# Nanobody variants against a DUF3800 domain-containing protein

A leucine near the C terminus of the target, a bacterial DUF3800 domain-containing protein, stood out in the modelled site, where framework and CDR3 side chains of the nanobody (VHH) met around it. All structures and all shifts in binding described here were computed, and none was checked by experiment.

Target sequence: MGIVMFVDETTSGSRSDGWGLEIAEERLAVGELIRRRVFQEVAEYNARTPAVFQGLVQPEDTERVLNGYALRTPRRIDPETQTELALKAFAGNGFLVLVGDRQVTELDEEIDLVLGTEVTFLKLVPLVGG

Starting nanobody: EVQLVESGGGVVQPGGSLRLSCAASGFTFGSYNMSWVRQAPGKGPEWVSSILKRWNRDLYADSVKGRFTISRDNSKNTLYLQMNSLRPEDTALYYCAKSNRELDTIFYSSQGTLVTVSS

Predicted complex (target, then binder):
């Protein structure tokens, strides 16, 4: 059992401070790791349902804003639905996952979760042509 | 003014190799993350690879990982993409791209270099 550090980064160079999530398992598949993160952020959102969801991927019926996703109607977010969106986004390179310095690409790849393991979620920012 | 000029494209058979180059000017090259973006005929732009300066990280789309290698030479202000084991689906116009920290975007030029993979 240990705390896994989640860090958000973008291809433009932005990087968050990070936050920890306690995970009991010593190994976890990448897909399950994504699920655990999404369930946590949805639970935090659902506790107070603020106007903006600050999570990994865009929920249905929201608008992207500076600091997240604005909900068009007040509601709780379904963590199972949100997880499906996240897994689909991962498969389409909407975000990348790094464990330490290693990029992982397969949902069924198993990750060793030693104490202090850092997982980076690296979002692709919009591509703008000149 | 930022300028990104790609070269090295061409026609190759499946399984072949090409090395793309991107000459960069108008900014402090070593201070920015750099990327390759491609656009296949009739499709939107697709991120291919990035090299992140801070962590010396090379990142790849699933479809090219293990076949393509991104690199940079800061002394020459040049970005490279080594493309091996090319497939017909790699056929696209390839663009060099620079991060834009203020807009949180990846900027690529309209010029590009064409890679055609066909037998």

Residues were numbered sequentially along each chain, without an antibody scheme. The leucine, target L127, touched binder V37, I106 and Y108, and the binder's CDR3 loop paired with its strand through backbone hydrogen bonds. Binder W47 and L59 covered a hydrophobic patch of target L96, L98, L122 and L124, while binder R57 formed a salt bridge with target E9. Each design was compared with its parent sequence, the best one up to that point.

## I106Y

The I106Y design was inferior by the score. Binder I106 had rested against target T11, V125 and L127, with backbone hydrogen bonds to P126 and V128. The variant could not be placed reliably, so it is only an inference that tyrosine was too bulky for this space.

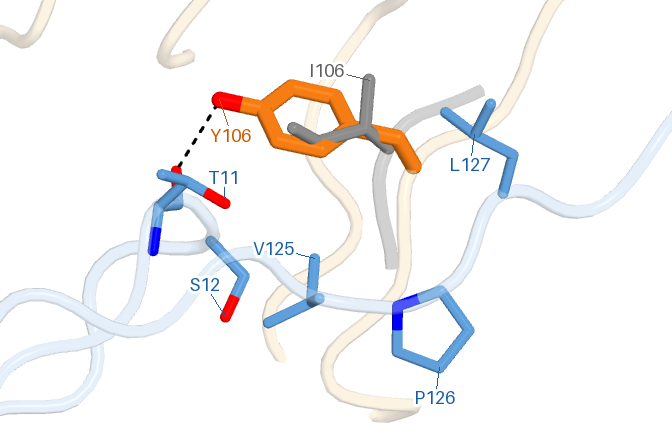
Binder I106Y near target T11, S12, V125, P126 and L127, with the old side chain gray, the new one orange and target residues blue. Throughout, dashed lines are the polar contacts of just the one model drawn; only those that persist from model to model count as bonds in the text.

## T105I

T105I weakened the modelled interaction. Binder T105 had contacted target V128, a plausible partner for isoleucine. No trustworthy pose emerged for the variant, leaving the loss unexplained.

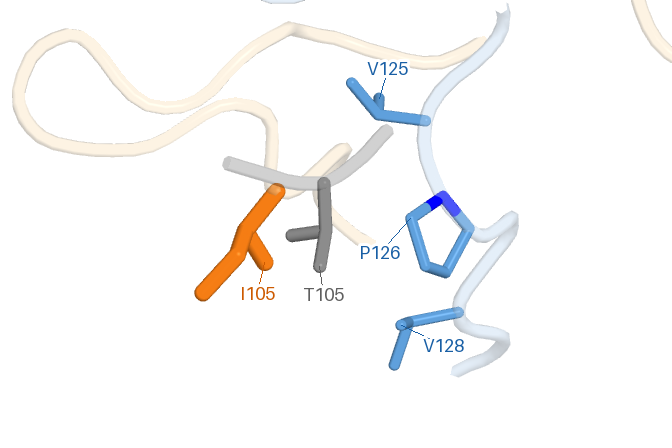
Binder T105I, laid onto the earlier design's pose, with target V125, P126 and V128.

## T105K/I106L

The T105K/I106L design was superior by the score and became the parent sequence. Binder K105 touched target P126 as well as V128, and L106 kept the packing and backbone bonds of isoleucine. Binder F107 shifted from target G130 to V128, and binder D104 lost a hydrogen bond to target T10. Lysine's long aliphatic stem may have covered the strand better, or leucine may have fitted more comfortably, but neither mutation was tested alone.

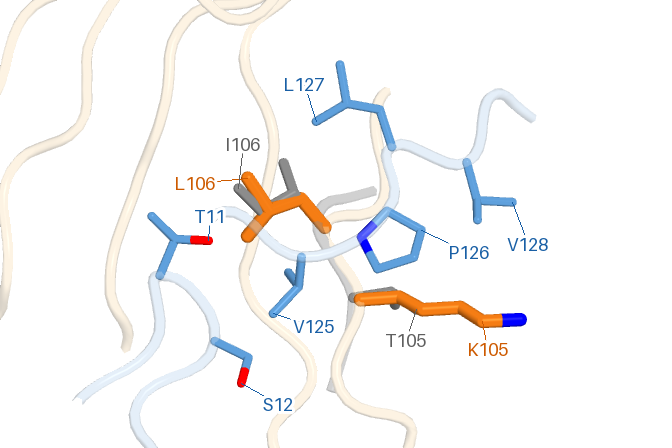
Binder T105K/I106L with target T11, S12 and V125 through V128.

## R57N/D104R

With R57N/D104R, the modelled interaction became weaker. Binder R57 had formed salt bridges with target E9 and D101 and lain against L98, whereas N57 only hydrogen-bonded to the D101 backbone. At binder position 104, a hydrogen bond to target S12 gave way to contact with target L66. Losing the salt bridges was a likely cost, although the two mutations could not be separated and several other contacts also shifted.

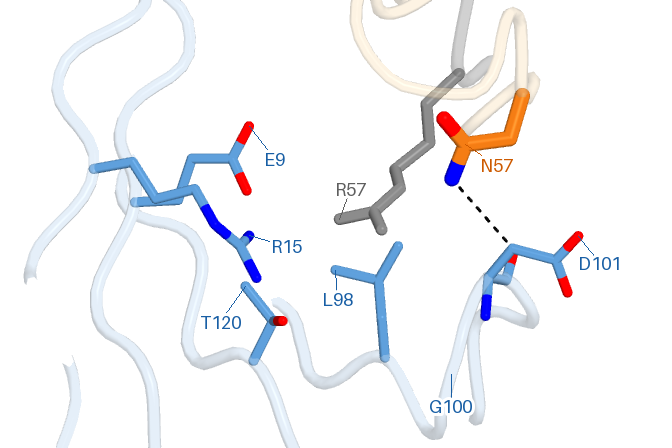
Binder R57N with target E9, R15, L98, G100, D101 and T120.

## R101P

R101P left the modelled interaction essentially unchanged and was not carried forward. Binder R101 had touched target G13, while proline only grazed S12. The arginine's contact with this loop therefore seemed to contribute little.

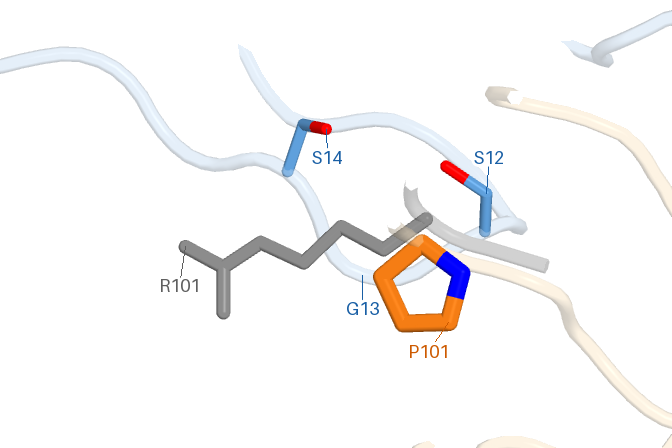
Binder R101P beside target S12, G13 and S14.

## D58K

D58K strengthened the modelled interaction and entered the parent sequence. Both the old and the new binder residue merely brushed target Q103, so direct contacts did not explain the gain. Reversing the charge may have improved longer-range attraction to acidic target residues such as D101.

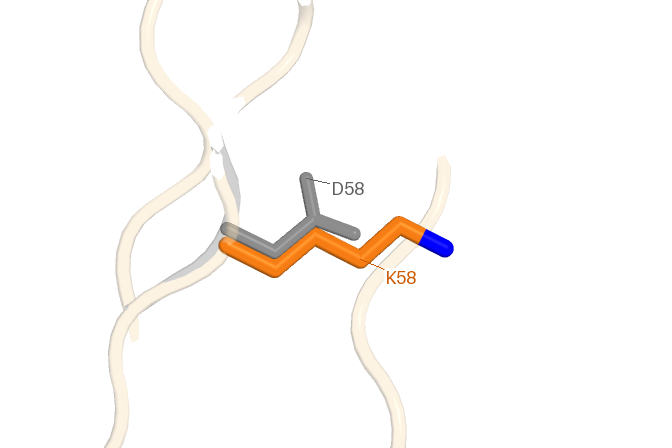
Binder D58K, with no target residue close enough to be drawn.

## F107N

By the score, F107N was inferior to the parent sequence. Binder F107 had leaned on target V128, which asparagine hardly reached. Reduced nonpolar contact may have contributed, but so may properties specific to asparagine, such as its low preference for an extended backbone.

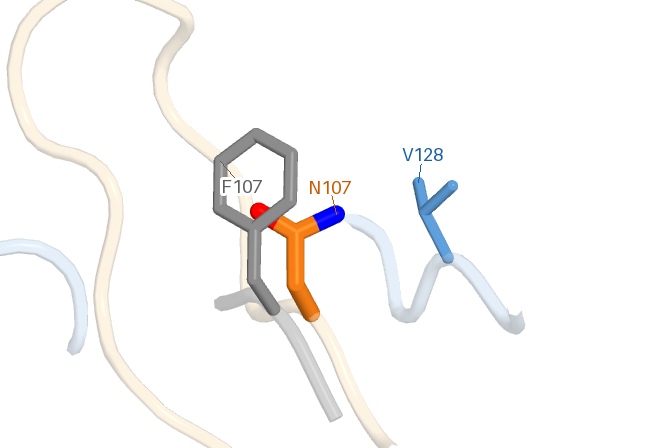
Binder F107N beside target V128.

## S99D

S99D made the modelled interaction far weaker. Binder S99 had sat against target S12, and the variant gave no dependable pose. A larger, charged side chain may have been hard to accommodate so close to the target loop, where it would have to shed water.

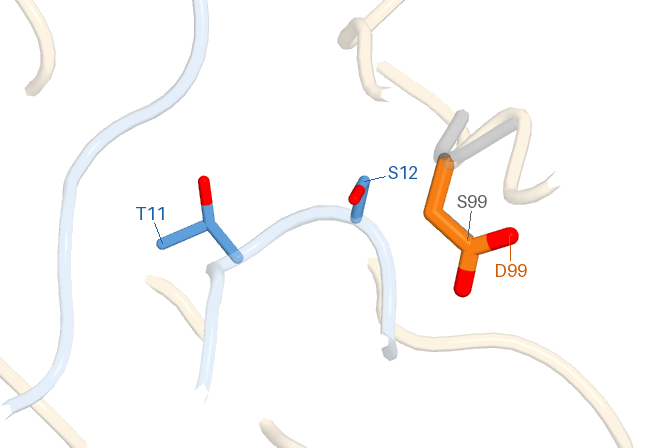
Binder S99D with target T11 and S12.

## W55K

W55K was superior by the score and was carried forward. Binder W55, which touched target R15 in the starting design, had no stable contact in the parent sequence. K55 lay just within reach of target D101, and elsewhere binder D104 gained a salt bridge with target R64. The benefit may have come from that bridge or from exchanging an idle aromatic ring for a positive charge near an acidic residue.

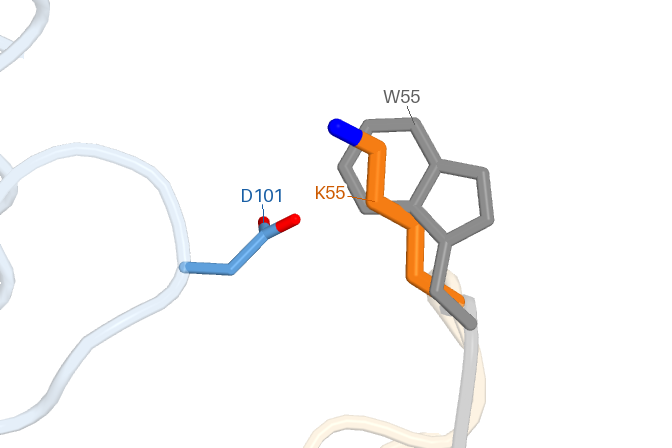
Binder W55K near target D101.

## Y108L

The Y108L design was far inferior by the score. Binder Y108 had stretched across target L127, V128 and G129. Leucine preserved the backbone bonds to target V128 and G130 but packed only against L127, and the bridge from binder D104 to target R64 disappeared. A new contact between binder P45 and target L127 did not compensate, suggesting that the strand called for a broad, flat side chain in addition to backbone pairing.

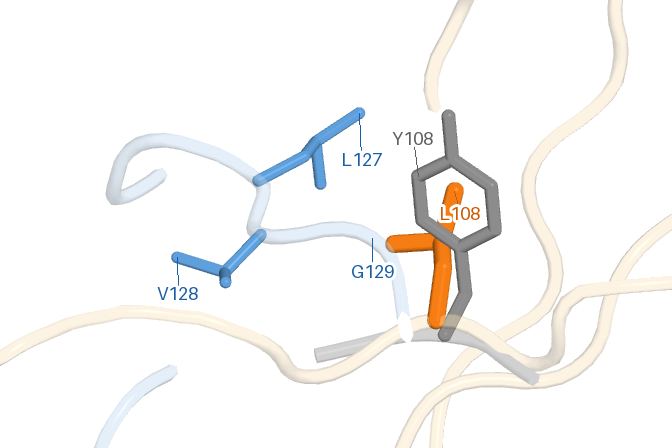
Binder Y108L with target L127, V128 and G129.

## R101K/F107S

R101K/F107S was level with the parent sequence by the score and was not adopted. Binder K101 retained the contact with target G13, while S107 scarcely met target V128. Unless the lysine offset a loss, the phenyl ring at binder position 107 was dispensable, which argued against blaming the F107N result on lost packing alone.

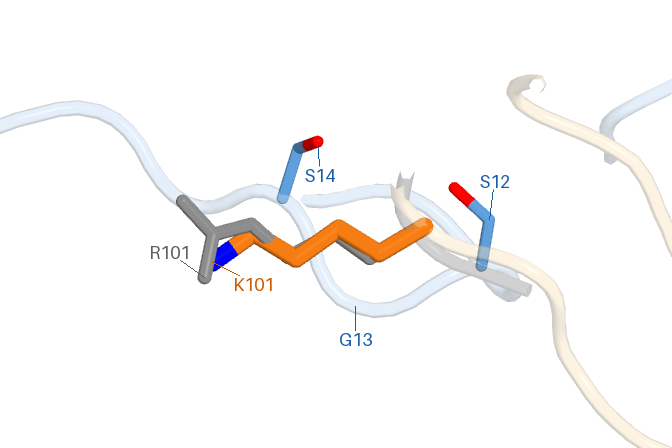
Binder R101K beside target S12, G13 and S14.

## Y108F

After Y108F, the modelled interaction was about as strong as before, and the parent sequence kept tyrosine. Binder F108 reproduced the packing against target L127, V128 and G129, along with the backbone bonds. Taken with Y108L, this implied that the aromatic ring mattered and the hydroxyl added little.

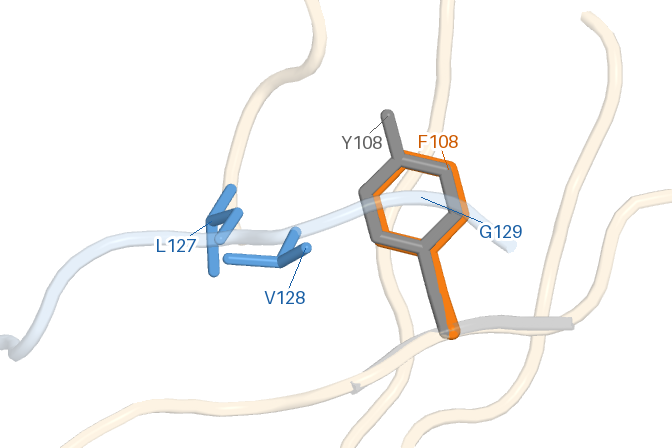
Binder Y108F with target L127, V128 and G129.

## N33Q

N33Q gave a weaker modelled interaction. Binder N33 had hydrogen-bonded to the backbone of target T11. Glutamine touched target T11, S12 and G13 but lacked that bond, probably because its extra methylene carried the amide out of position.

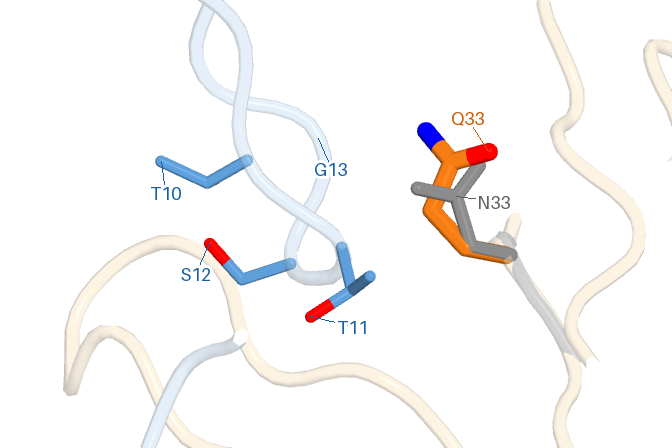
Binder N33Q with target T10, T11, S12 and G13.

## N33D

The N33D mutation was inferior by the score. Binder D33 bonded to the target backbone at G13 instead of T11, while binder R54 gained a salt bridge with target E9 and binder P45 reached target L127. Aspartate matches asparagine in size, but its charged side chain cannot donate a hydrogen bond, so the neutral amide appeared better suited to this loop.

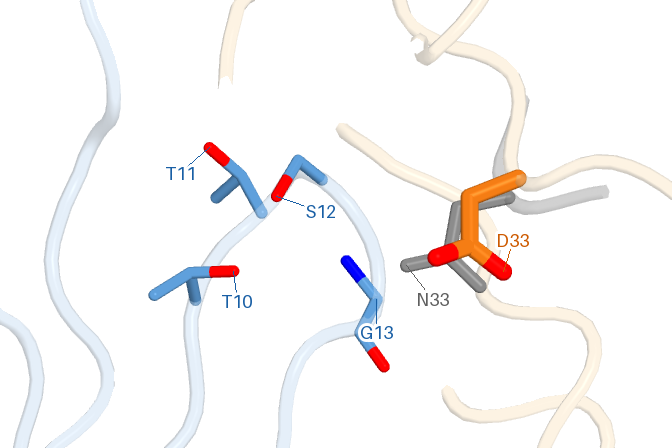
Binder N33D with target T10, T11, S12 and G13.

## R57Y/L59Q

Together, R57Y/L59Q weakened the modelled interaction. Binder Y57 touched target D101 but lacked arginine's salt bridges, and Q59 stayed on target L96 and L122, with neither residue now reaching L98. Binder R54 picked up target E9, and contacts around target Q103 and T105 changed. Both the lost charge pairing and a polar amide on the leucine patch could have been costly, in unknown proportions.

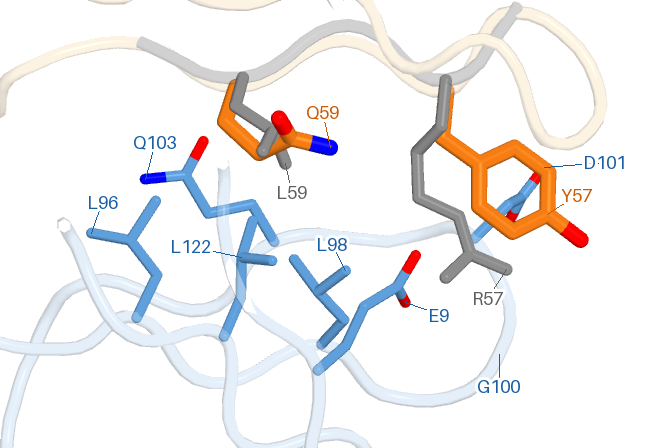
Binder R57Y/L59Q with target E9, L96, L98, G100, D101, Q103 and L122.

## N33S/R54D

The N33S/R54D design proved inferior by the score. Binder S33 made only marginal contact with target T11, perhaps being too short for the backbone bond. Binder R54 had lain against target R15 despite their like charges, yet D54 found no lasting partner. The bridge between binder D104 and target R64 was also lost, and the decline could not be assigned to either mutation.

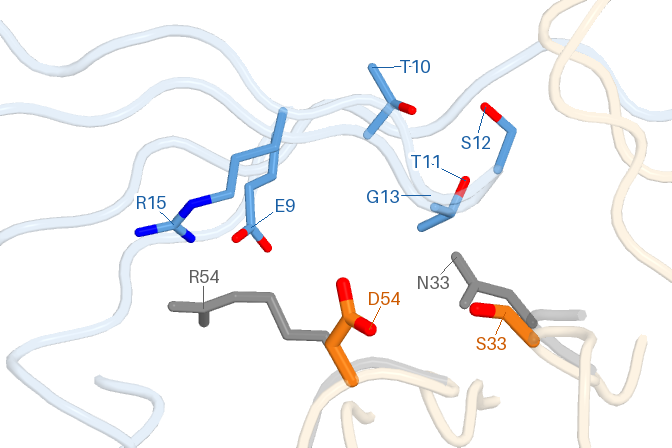
Binder N33S/R54D with target E9 through G13 and R15.

## R54I

The modelled interaction grew weaker with R54I. Isoleucine made no persistent target contact, and binder D104 again lost its bridge to target R64. Arginine side chains can stack despite their charges, so contact with target R15 may have outweighed the repulsion, although an indirect effect through the bridge was also possible.

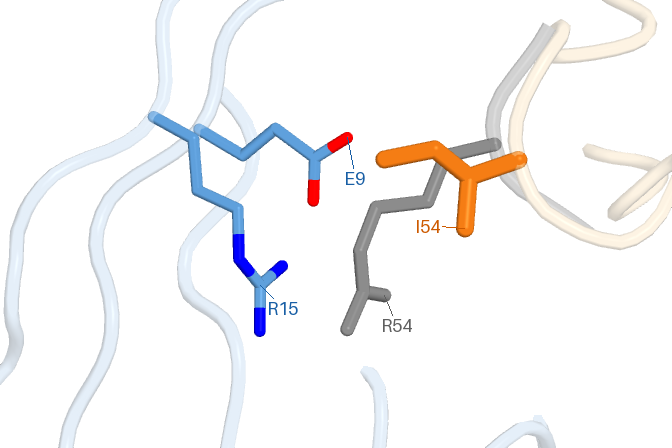
Binder R54I near target E9 and R15.

## L59F

L59F was inferior to the parent sequence by the score. Binder F59 kept the contacts with target L96, L98 and L122 and added T120, while binder N33, P45 and L52 also gained contacts. These additions did not explain the decline, though the rigid ring may have fitted the patch less well than leucine.

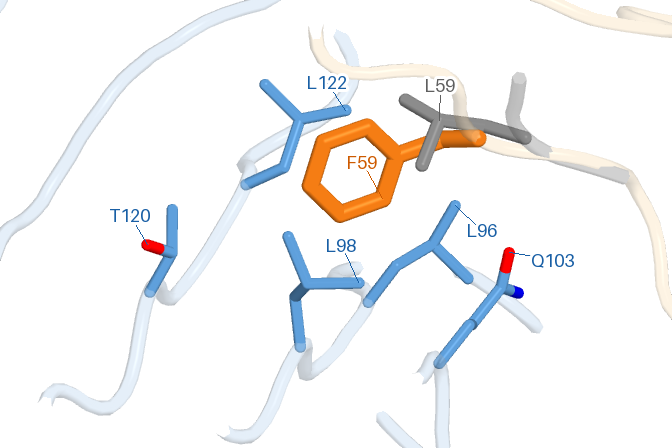
Binder L59F with target L96, L98, Q103, T120 and L122.

## W55K/D58K/T105K/I106L

The best design overall carried W55K/D58K/T105K/I106L. It was far superior to the starting nanobody by the score, and its interface was predicted with confidence.

Final nanobody: EVQLVESGGGVVQPGGSLRLSCAASGFTFGSYNMSWVRQAPGKGPEWVSSILKRKNRKLYADSVKGRFTISRDNSKNTLYLQMNSLRPEDTALYYCAKSNRELDKLFYSSQGTLVTVSS

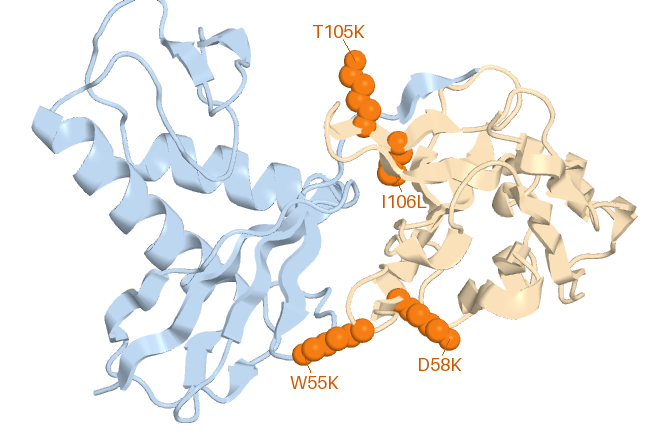
The whole final complex, with the target pale blue, the binder pale orange and side chains that differ from the start as orange spheres.

The predictions favored a binder that paired with the target's C-terminal strand through the backbone of positions 106 and 108 and enclosed target L127 with help from binder V37 and W47. Binder position 106 suited a branched aliphatic residue, with leucine beside K105 the best combination tried, and position 108 suited tyrosine or phenylalanine. On the target's leucine patch, the preferred design kept binder W47 and L59, with R57 bridging to target E9 and D101.

Along the target loop from T11 to R15, the predictions favored binder N33, a small S99 and R54, together with D104, which bonded to target S12 and R64. Lysines at binder positions 55 and 58 were preferred despite little direct contact. Binder position 101 tolerated change, and the evidence at 107 was mixed.

The predictions weighed most heavily against aspartate at binder position 99 and leucine at 108. They also disfavored tyrosine at 106, isoleucine at 105, asparagine at 107, phenylalanine at 59, and every design that replaced binder N33, R54 or R57, even when new contacts appeared.